Biochemist: The target is an HTH marR-type domain-containing protein: MAVQGSSDVLVDELYETTHQLRQFVEARLRTGGASVARLRAMRMLARAEQPLRMRDLSEMTGVAPRTTTSIVDSLERDGLVERVRHPHDRRAFLLRLTDKGLECHREAEEVDGRALAEATAGLGAQDRALLRDLLARIREATA

The starting minibinder is: GRPKVTLTKEQRIDLKVSIIMFVEPLFGDVVDGMELDDYMDKLSDNDLYDFHQNPLFYARKYIAR

The two are predicted to dock like this:
């Protein structure tokens, strides 16, 4: 149920639905022993066209540098991320996924996909198409 | 009364990242002139857990007053 405030009931329902869907997915990832923080960092590294600096990852995730370092250290200990020396600044490191990290990320993406499919399974094709159209109209109106 | 929540450092990081993913797109990442991540470090385990359970409610309470 939407919390009282200045928000439209529909807008509150969209926010609550998004939150609930994400918690649904996160619960399935955690059942497999995964950390949301670690998976988000790996996703950013997997999608980047170039290896990232710690500062880049921190900015992309909105997570402070100290917290970002803690996450990366954890990933490095498990062999999922590696620090590589910057080619032009020997005091700087670039971050990239190892082969093990890429596989771990790919497996997590599959869990995400299955969880989202499960969460939306009650929607038939017509309802799915309608919902996509409505969401697209909102995006167009706010672009 | 209320059961005490106790979180490890890793659990706190996980909850903070989850909250940021939801809150930042809607409310930004600055609270009272500090980063949301840093603000959340000041919260007790119970308060952080509650924030994660109801992020819209607490984001409106802390950020979008």
């Amino acid at each position: 149920m939407a919390v009282q405030g200045s928000s439209d009931v529909l807008v509150d329902e969209l926010y609550e639905t998004t939150h609930q869907l994400r918690q649904f997915v996160e619960a399935r990832l955690r059942t497999g022993g995964a950390s949301v923080a670690r998976l988000r960092a790996m996703r950013m590294l997997a999608r980047a066209e170039q290896p990232l600096r710690m500062r880049d990852l921190s900015e992309m995730t909105g997570v402070a540098p100290r917290t970002t370092t803690s996450i990366v250290d954890s990933l490095e200990r498990d062999g999922l991320v590696e620090r590589v020396r910057h080619p032009h600044d020997r005091r700087a490191f670039l971050l990239r996924l190892t082969d093990k990290g890429l596989e771990c990320h790919r497996e997590a993406e599959e869990v995400d996909g299955r969880a989202l499919a499960e969460a939306t399974a009650g929607l038939g094709a017509q309802d799915r198409a309608l919902l996509r159209d409505l969401l697209a109209r909102i995006r167009e109106a706010t672009a | 009364g209320r059961p005490k929540v106790t979180l490890t450092k890793e659990q706190r990081i996980d909850l903070k990242v989850s909250i940021i993913m939801f809150v930042e797109p809607l409310f930004g990442d600055v609270v009272d002139g500090m980063e949301l991540d840093d603000y959340m470090d000041k919260l007790s385990d119970n308060d952080l857990y509650d924030f994660h359970q109801n992020p819209l409610f607490y984001a409106r309470k802390y950020i979008a007053r």

Structural biologist: All structures and outcomes here are computed predictions, not laboratory measurements.

Biochemist: What does K16->Y/M21->E/F22->L/H52->A do to the binder?

Structural biologist: Binder K16 and H52 hydrogen-bond to target T67 and Q23, while M21 and F22 cover target Y15, H19, R22 and R40. The predicted loss is large. No reliable pose emerges, and no single substitution can be blamed.

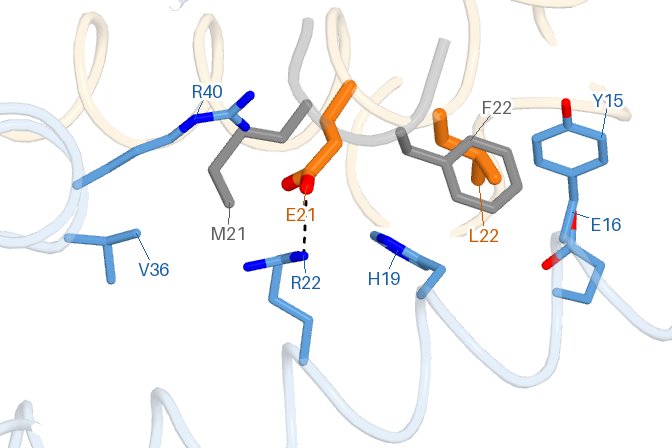
M21->E/F22->L near target Y15, H19, R22 and R40, with old side chains gray, new ones orange and target residues blue. Throughout, dashed lines are the polar contacts of just the one model drawn; some don't hold up in repeat predictions, and the text doesn't count them.

Biochemist: And K9->Q/M21->D/E24->S/L26->K?

Structural biologist: M21 lies against target R22 and R40, and L26 against target Y15; the others are peripheral. Predicted binding is about level, so the start remains the running best. D21 forms salt bridges with both arginines, and K26 with target D12, perhaps only repaying the cost of shedding water.

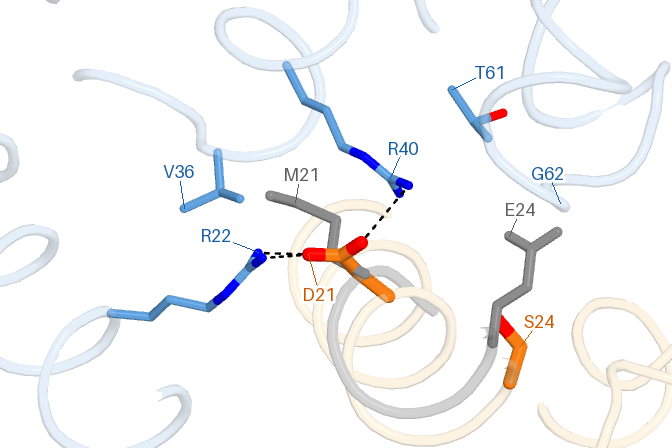
M21->D/E24->S near target R22, R40, T61 and G62.

Biochemist: What about E10->A/K16->A?

Structural biologist: E10 grazes target R77, and K16 hydrogen-bonds to target T67. The modelled interaction gets weaker, with uncertain placement. Losing that bond may contribute.

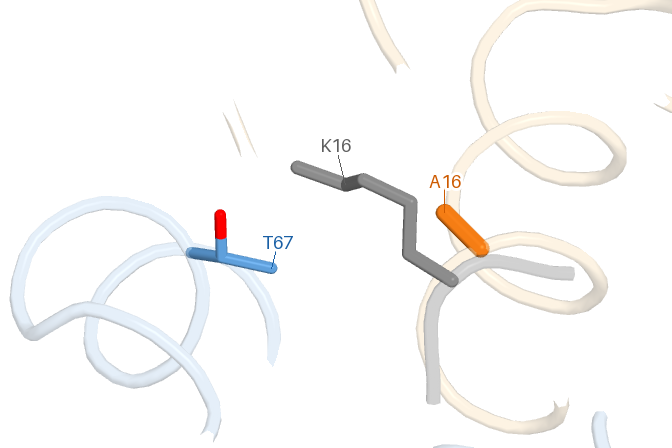
K16->A beside target T67.

Biochemist: How does D14->L/Q53->N fare?

Structural biologist: D14 pairs with target R30 and hydrogen-bonds to S35 and the V36 and A37 backbone; Q53's backbone bonds to target H19. The variant is predicted to bind far worse, without a dependable pose. Leucine cannot make aspartate's bonds, a likely cause.

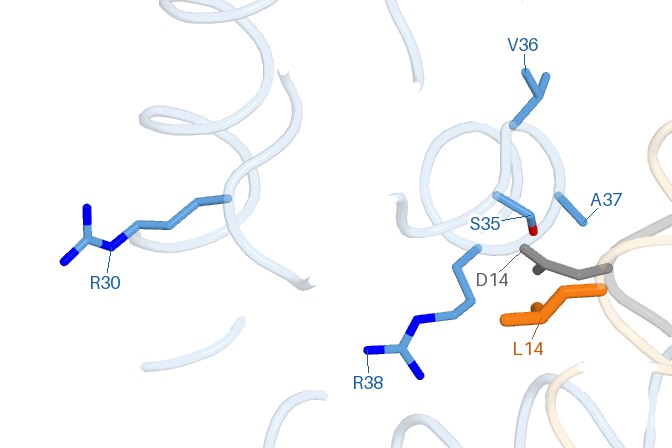
D14->L near target R30, S35, V36 and A37.

Biochemist: And D14->Q/M21->D/F22->W/D37->T?

Structural biologist: Besides the contacts of binder D14, M21 and F22, this involves D37's hydrogen bonds to target A64 and T67. It is far inferior by the score and cannot be placed reliably. Both aspartates may be anchors, though this trial isolates neither.

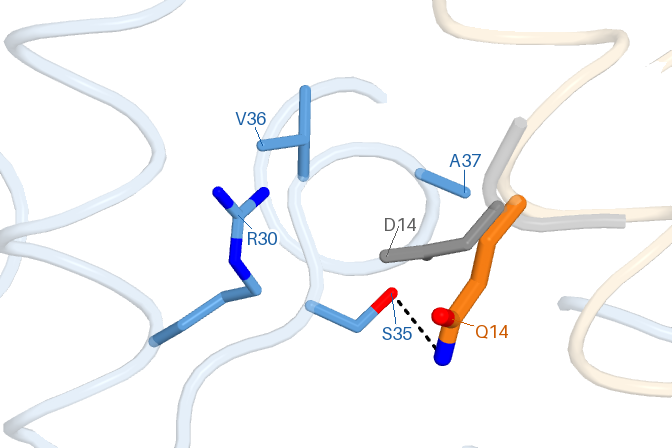
D14->Q near target R30, S35, V36 and A37.

Biochemist: What comes of K9->Q/I20->Q?

Structural biologist: K9 brushes target S70, while I20 rests on target G62 and V63. The pair is predicted to weaken binding, leaving the pose unclear. Q9 appeared earlier without evident harm, so lost hydrophobic packing at position 20 seems likelier.

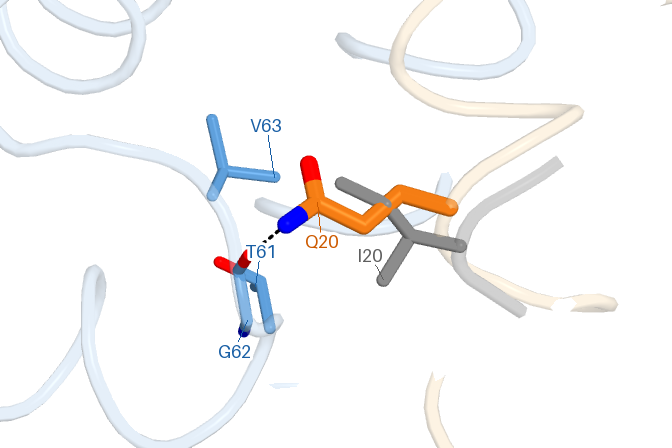
I20->Q near target G62 and V63.

Biochemist: What about M21->D alone?

Structural biologist: M21 contacts target R22 and R40. Predicted binding hardly changes. D21 forms a salt bridge with R40, and binder H52 gains a hydrogen bond to target E26, apparently an even trade for methionine's packing.

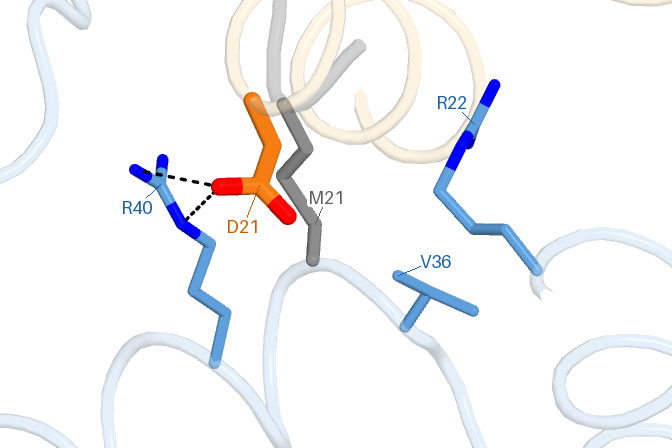
M21->D near target R22 and R40.

Biochemist: And K9->E/F57->N?

Structural biologist: K9 only skims target S70, and F57 has no lasting target contact. The designs are comparable by the score. Neither replacement engages the target, which probably explains it.

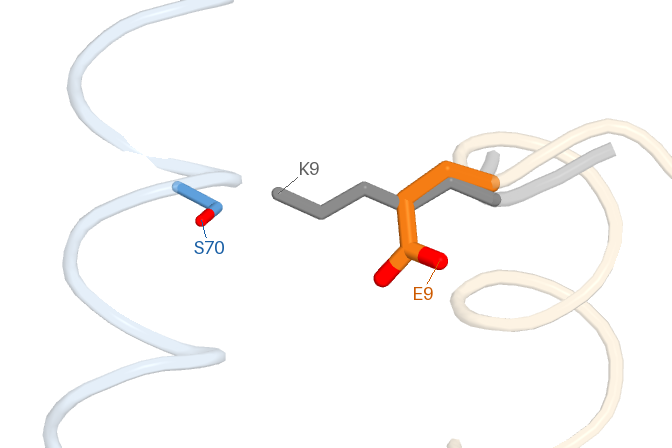
K9->E beside target S70.

Biochemist: How about L15->D/V17->Q?

Structural biologist: L15 lightly touches target R30; V17 sits against target A37 and R40. The modelled interaction gets much weaker, with no trustworthy pose. A longer, polar side chain may fit valine's space poorly, though D15 could also unsettle the binder's helix.

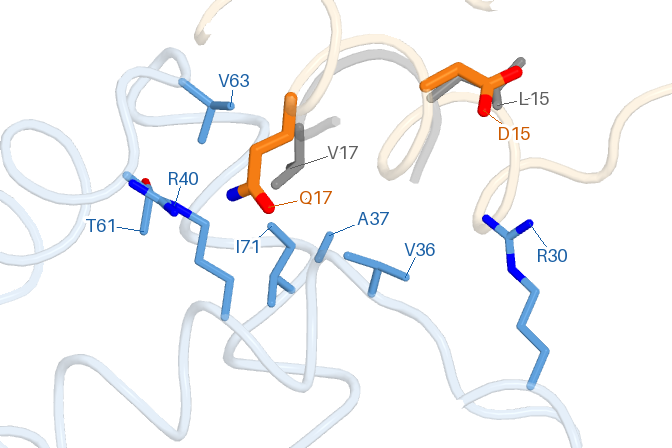
L15->D/V17->Q near target R30, A37 and R40.

Biochemist: And D14->R/S18->Y/M21->Y/F22->T?

Structural biologist: D14 pairs with target R30, S18 bonds to target R22 and E26, and M21 and F22 both contact target R22. A large predicted loss follows, and placement is unresolved. Charge reversal and added bulk are plausible causes.

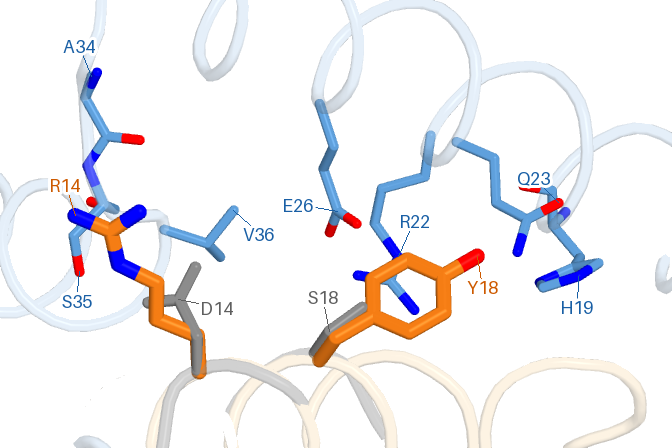
D14->R/S18->Y, laid onto the earlier design's pose, near target R22, E26 and S35.

Biochemist: What does E24->R do?

Structural biologist: E24 scarcely reaches target T61 and G62. The substitution is predicted to strengthen binding and enters the running best. R24 hydrogen-bonds to the target's E59 backbone and lies against G62, although binder M21 leaves target R22. Arginine probably helps by offering the backbone a donor that glutamate lacks.

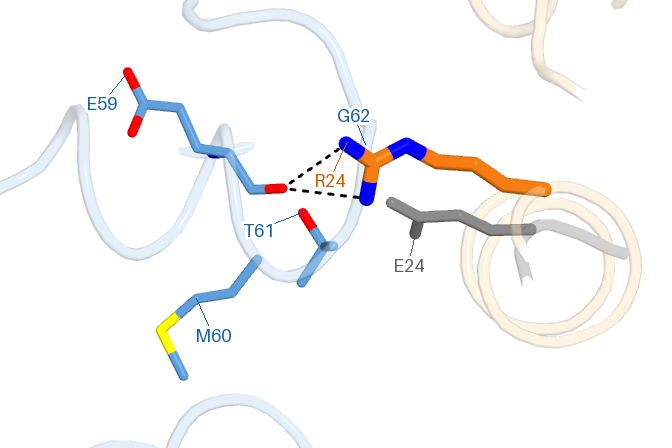
E24->R near target E59, T61 and G62.

Biochemist: And D37->R?

Structural biologist: D37 now pairs with target R66 as well as bonding to A64 and T67. The variant is predicted to bind much worse and is dropped. R37 keeps only packing on target V63 and A64, and binder D14, K16 and D41 lose polar contacts too. Repulsion from R66 may shift the interface.

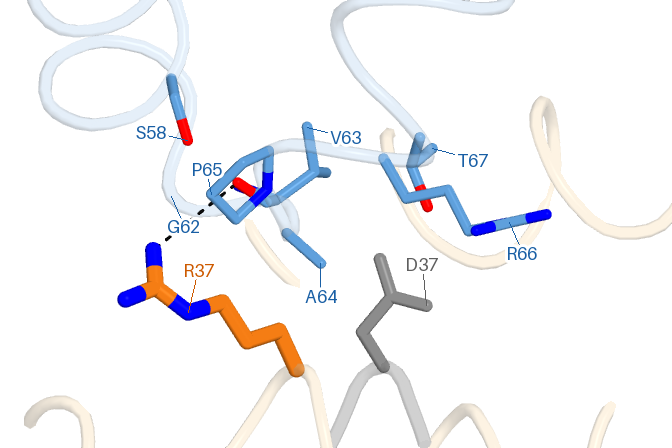
D37->R near target A64, R66 and T67.

Biochemist: What about L56->V?

Structural biologist: L56 leans on target Y15 and E16. Predicted binding holds steady, and leucine stays. Valine just grazes Y15, suggesting this packing contributes little.

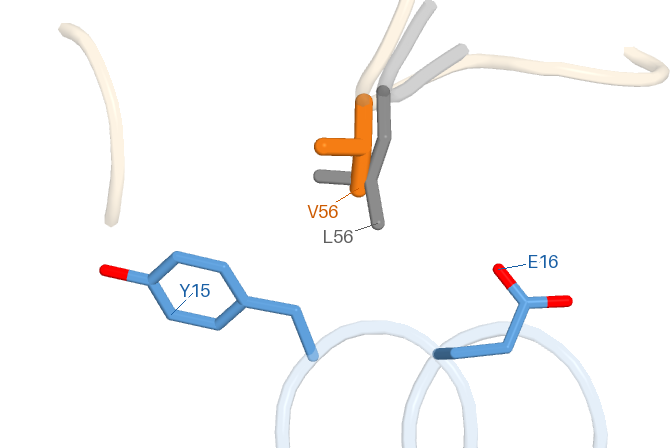
L56->V beside target Y15 and E16.

Biochemist: And F22->Y?

Structural biologist: F22 rests against target H19 and R22. The result is roughly equal by the score and is not retained. Tyrosine keeps that packing and bonds to H19's backbone, while binder D37 loses target V63, possibly offsetting it.

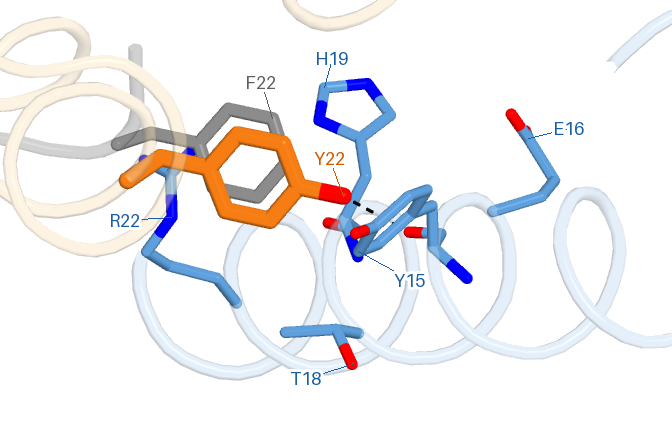
F22->Y near target H19 and R22.

Biochemist: How does F22->Y/V30->I/M34->W/M40->L fare?

Structural biologist: Only F22 steadily touches the target, at H19 and R22. This is a predicted gain, and all four carry forward. W34 covers target V63, A64 and P65 and hydrogen-bonds to S58, G62 and V63. Y22 bonds to the target's Y15 backbone, while binder R24 loses its backbone bond. I30 and L40 make no steady contact, so tryptophan's broad ring is the likeliest contributor, though it is not isolated.

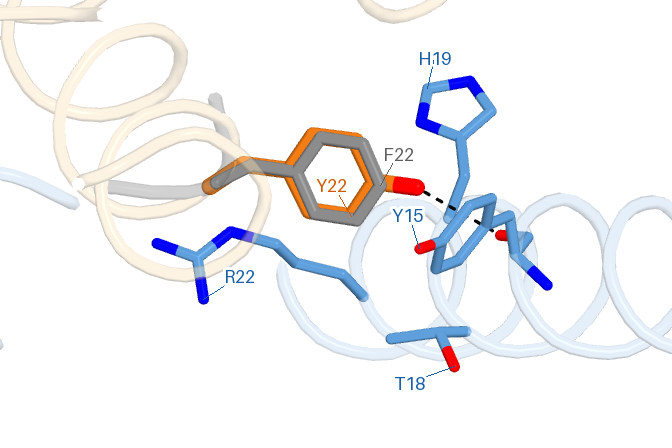
F22->Y near target Y15, T18, H19 and R22.

Biochemist: And G33->L/L40->M?

Structural biologist: G33 brushes target G62; L40 stays off the interface. The modelled interaction gets stronger, giving a new running best. L33 settles against G62, binder I13 packs against target T67, and R24 regains the target's E59 backbone, though binder V17 and Y22 lose some contacts. Leucine may add packing and steady the helix, but restoring methionine could also matter.

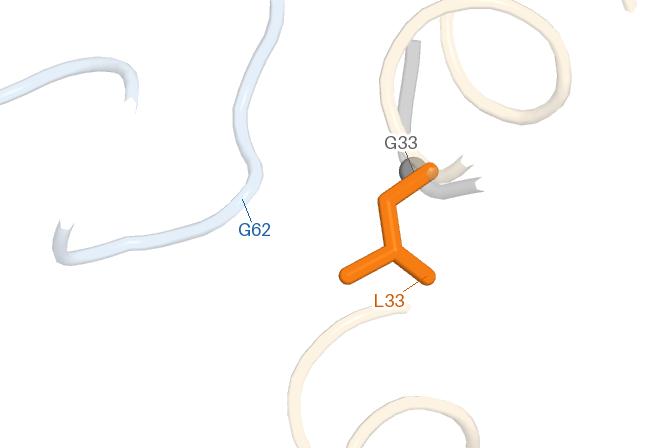
G33->L beside target G62.

Biochemist: What about P3->R/L26->G/W34->E/D37->E?

Structural biologist: P3 has no steady target contact, L26 touches target Y15, W34 covers target S58, E59, A64 and P65, and D37 bonds to target A64 and T67. The variant is inferior by the score. E37 preserves those bonds and E34 pairs with target R66, so lost packing at binder positions 26 and 34 may be responsible.

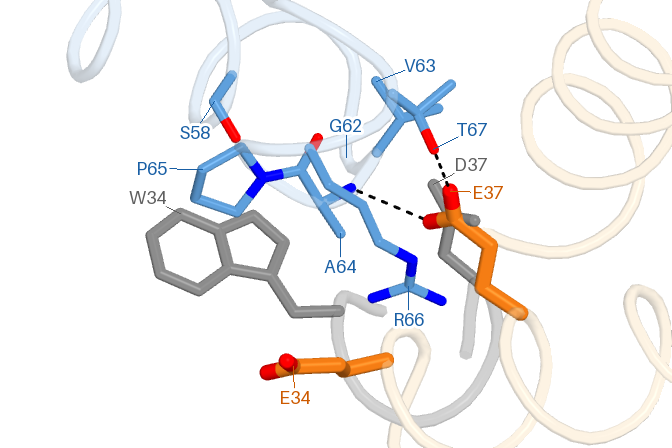
W34->E/D37->E near target S58, A64, R66 and T67.

Biochemist: And T6->K/R24->Q/L33->G/W34->K?

Structural biologist: T6 is off the interface, R24 bonds to the target's E59 and M60 backbone, and L33 and W34 cover the adjoining target loop. This is predicted to weaken binding. Q24 disengages and G33 hardly touches, while K34 contacts target G62 and A64. Reduced coverage of that loop is the probable reason.

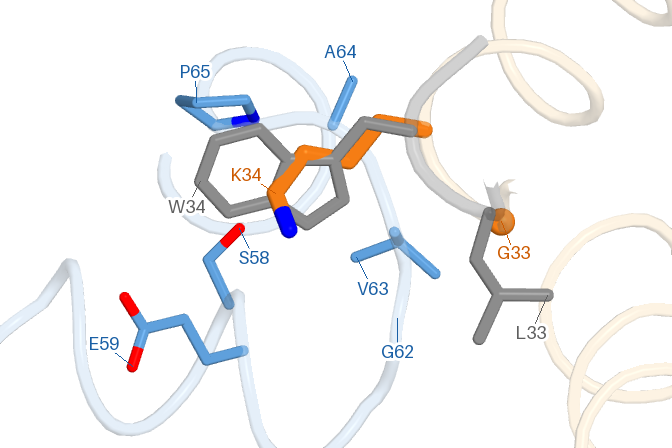
L33->G/W34->K near target S58, G62 and A64.

Biochemist: Which design is best overall?

Structural biologist: The one carrying F22->Y/E24->R/V30->I/G33->L/M34->W, which has a confidently modelled interface and is predicted to bind far better than the start: GRPKVTLTKEQRIDLKVSIIMYVRPLFGDIVDLWELDDYMDKLSDNDLYDFHQNPLFYARKYIAR

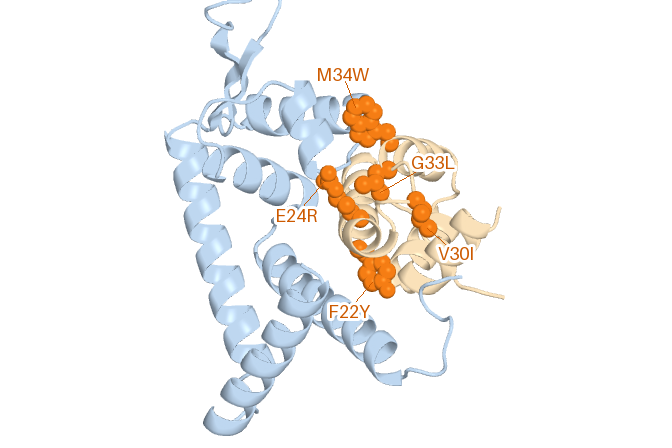
The final complex, with the target pale blue, the binder pale orange and side chains that differ from the start as orange spheres.

Biochemist: What does this target want from a binder?

Structural biologist: The predictions favor aspartate at binder position 14, facing target S35 through A37, and an acidic residue at 37, facing target A64 and T67, with binder D38 and D41 pairing with target R66. Hydrophobic binder residues at 13, 17 and 20 supply packing, and K16 and S18 add hydrogen bonds. Around the target's G62 loop, they favor arginine at binder position 24, leucine at 33 and tryptophan at 34, though only the arginine was assessed alone.

Binder position 21 tolerates methionine or aspartate, 22 phenylalanine or tyrosine, and 56 leucine or valine. The predictions argue against arginine at 37 and, from combined substitutions, against replacing D14 or K16, making 17 or 20 polar, or trading W34 for a charged residue.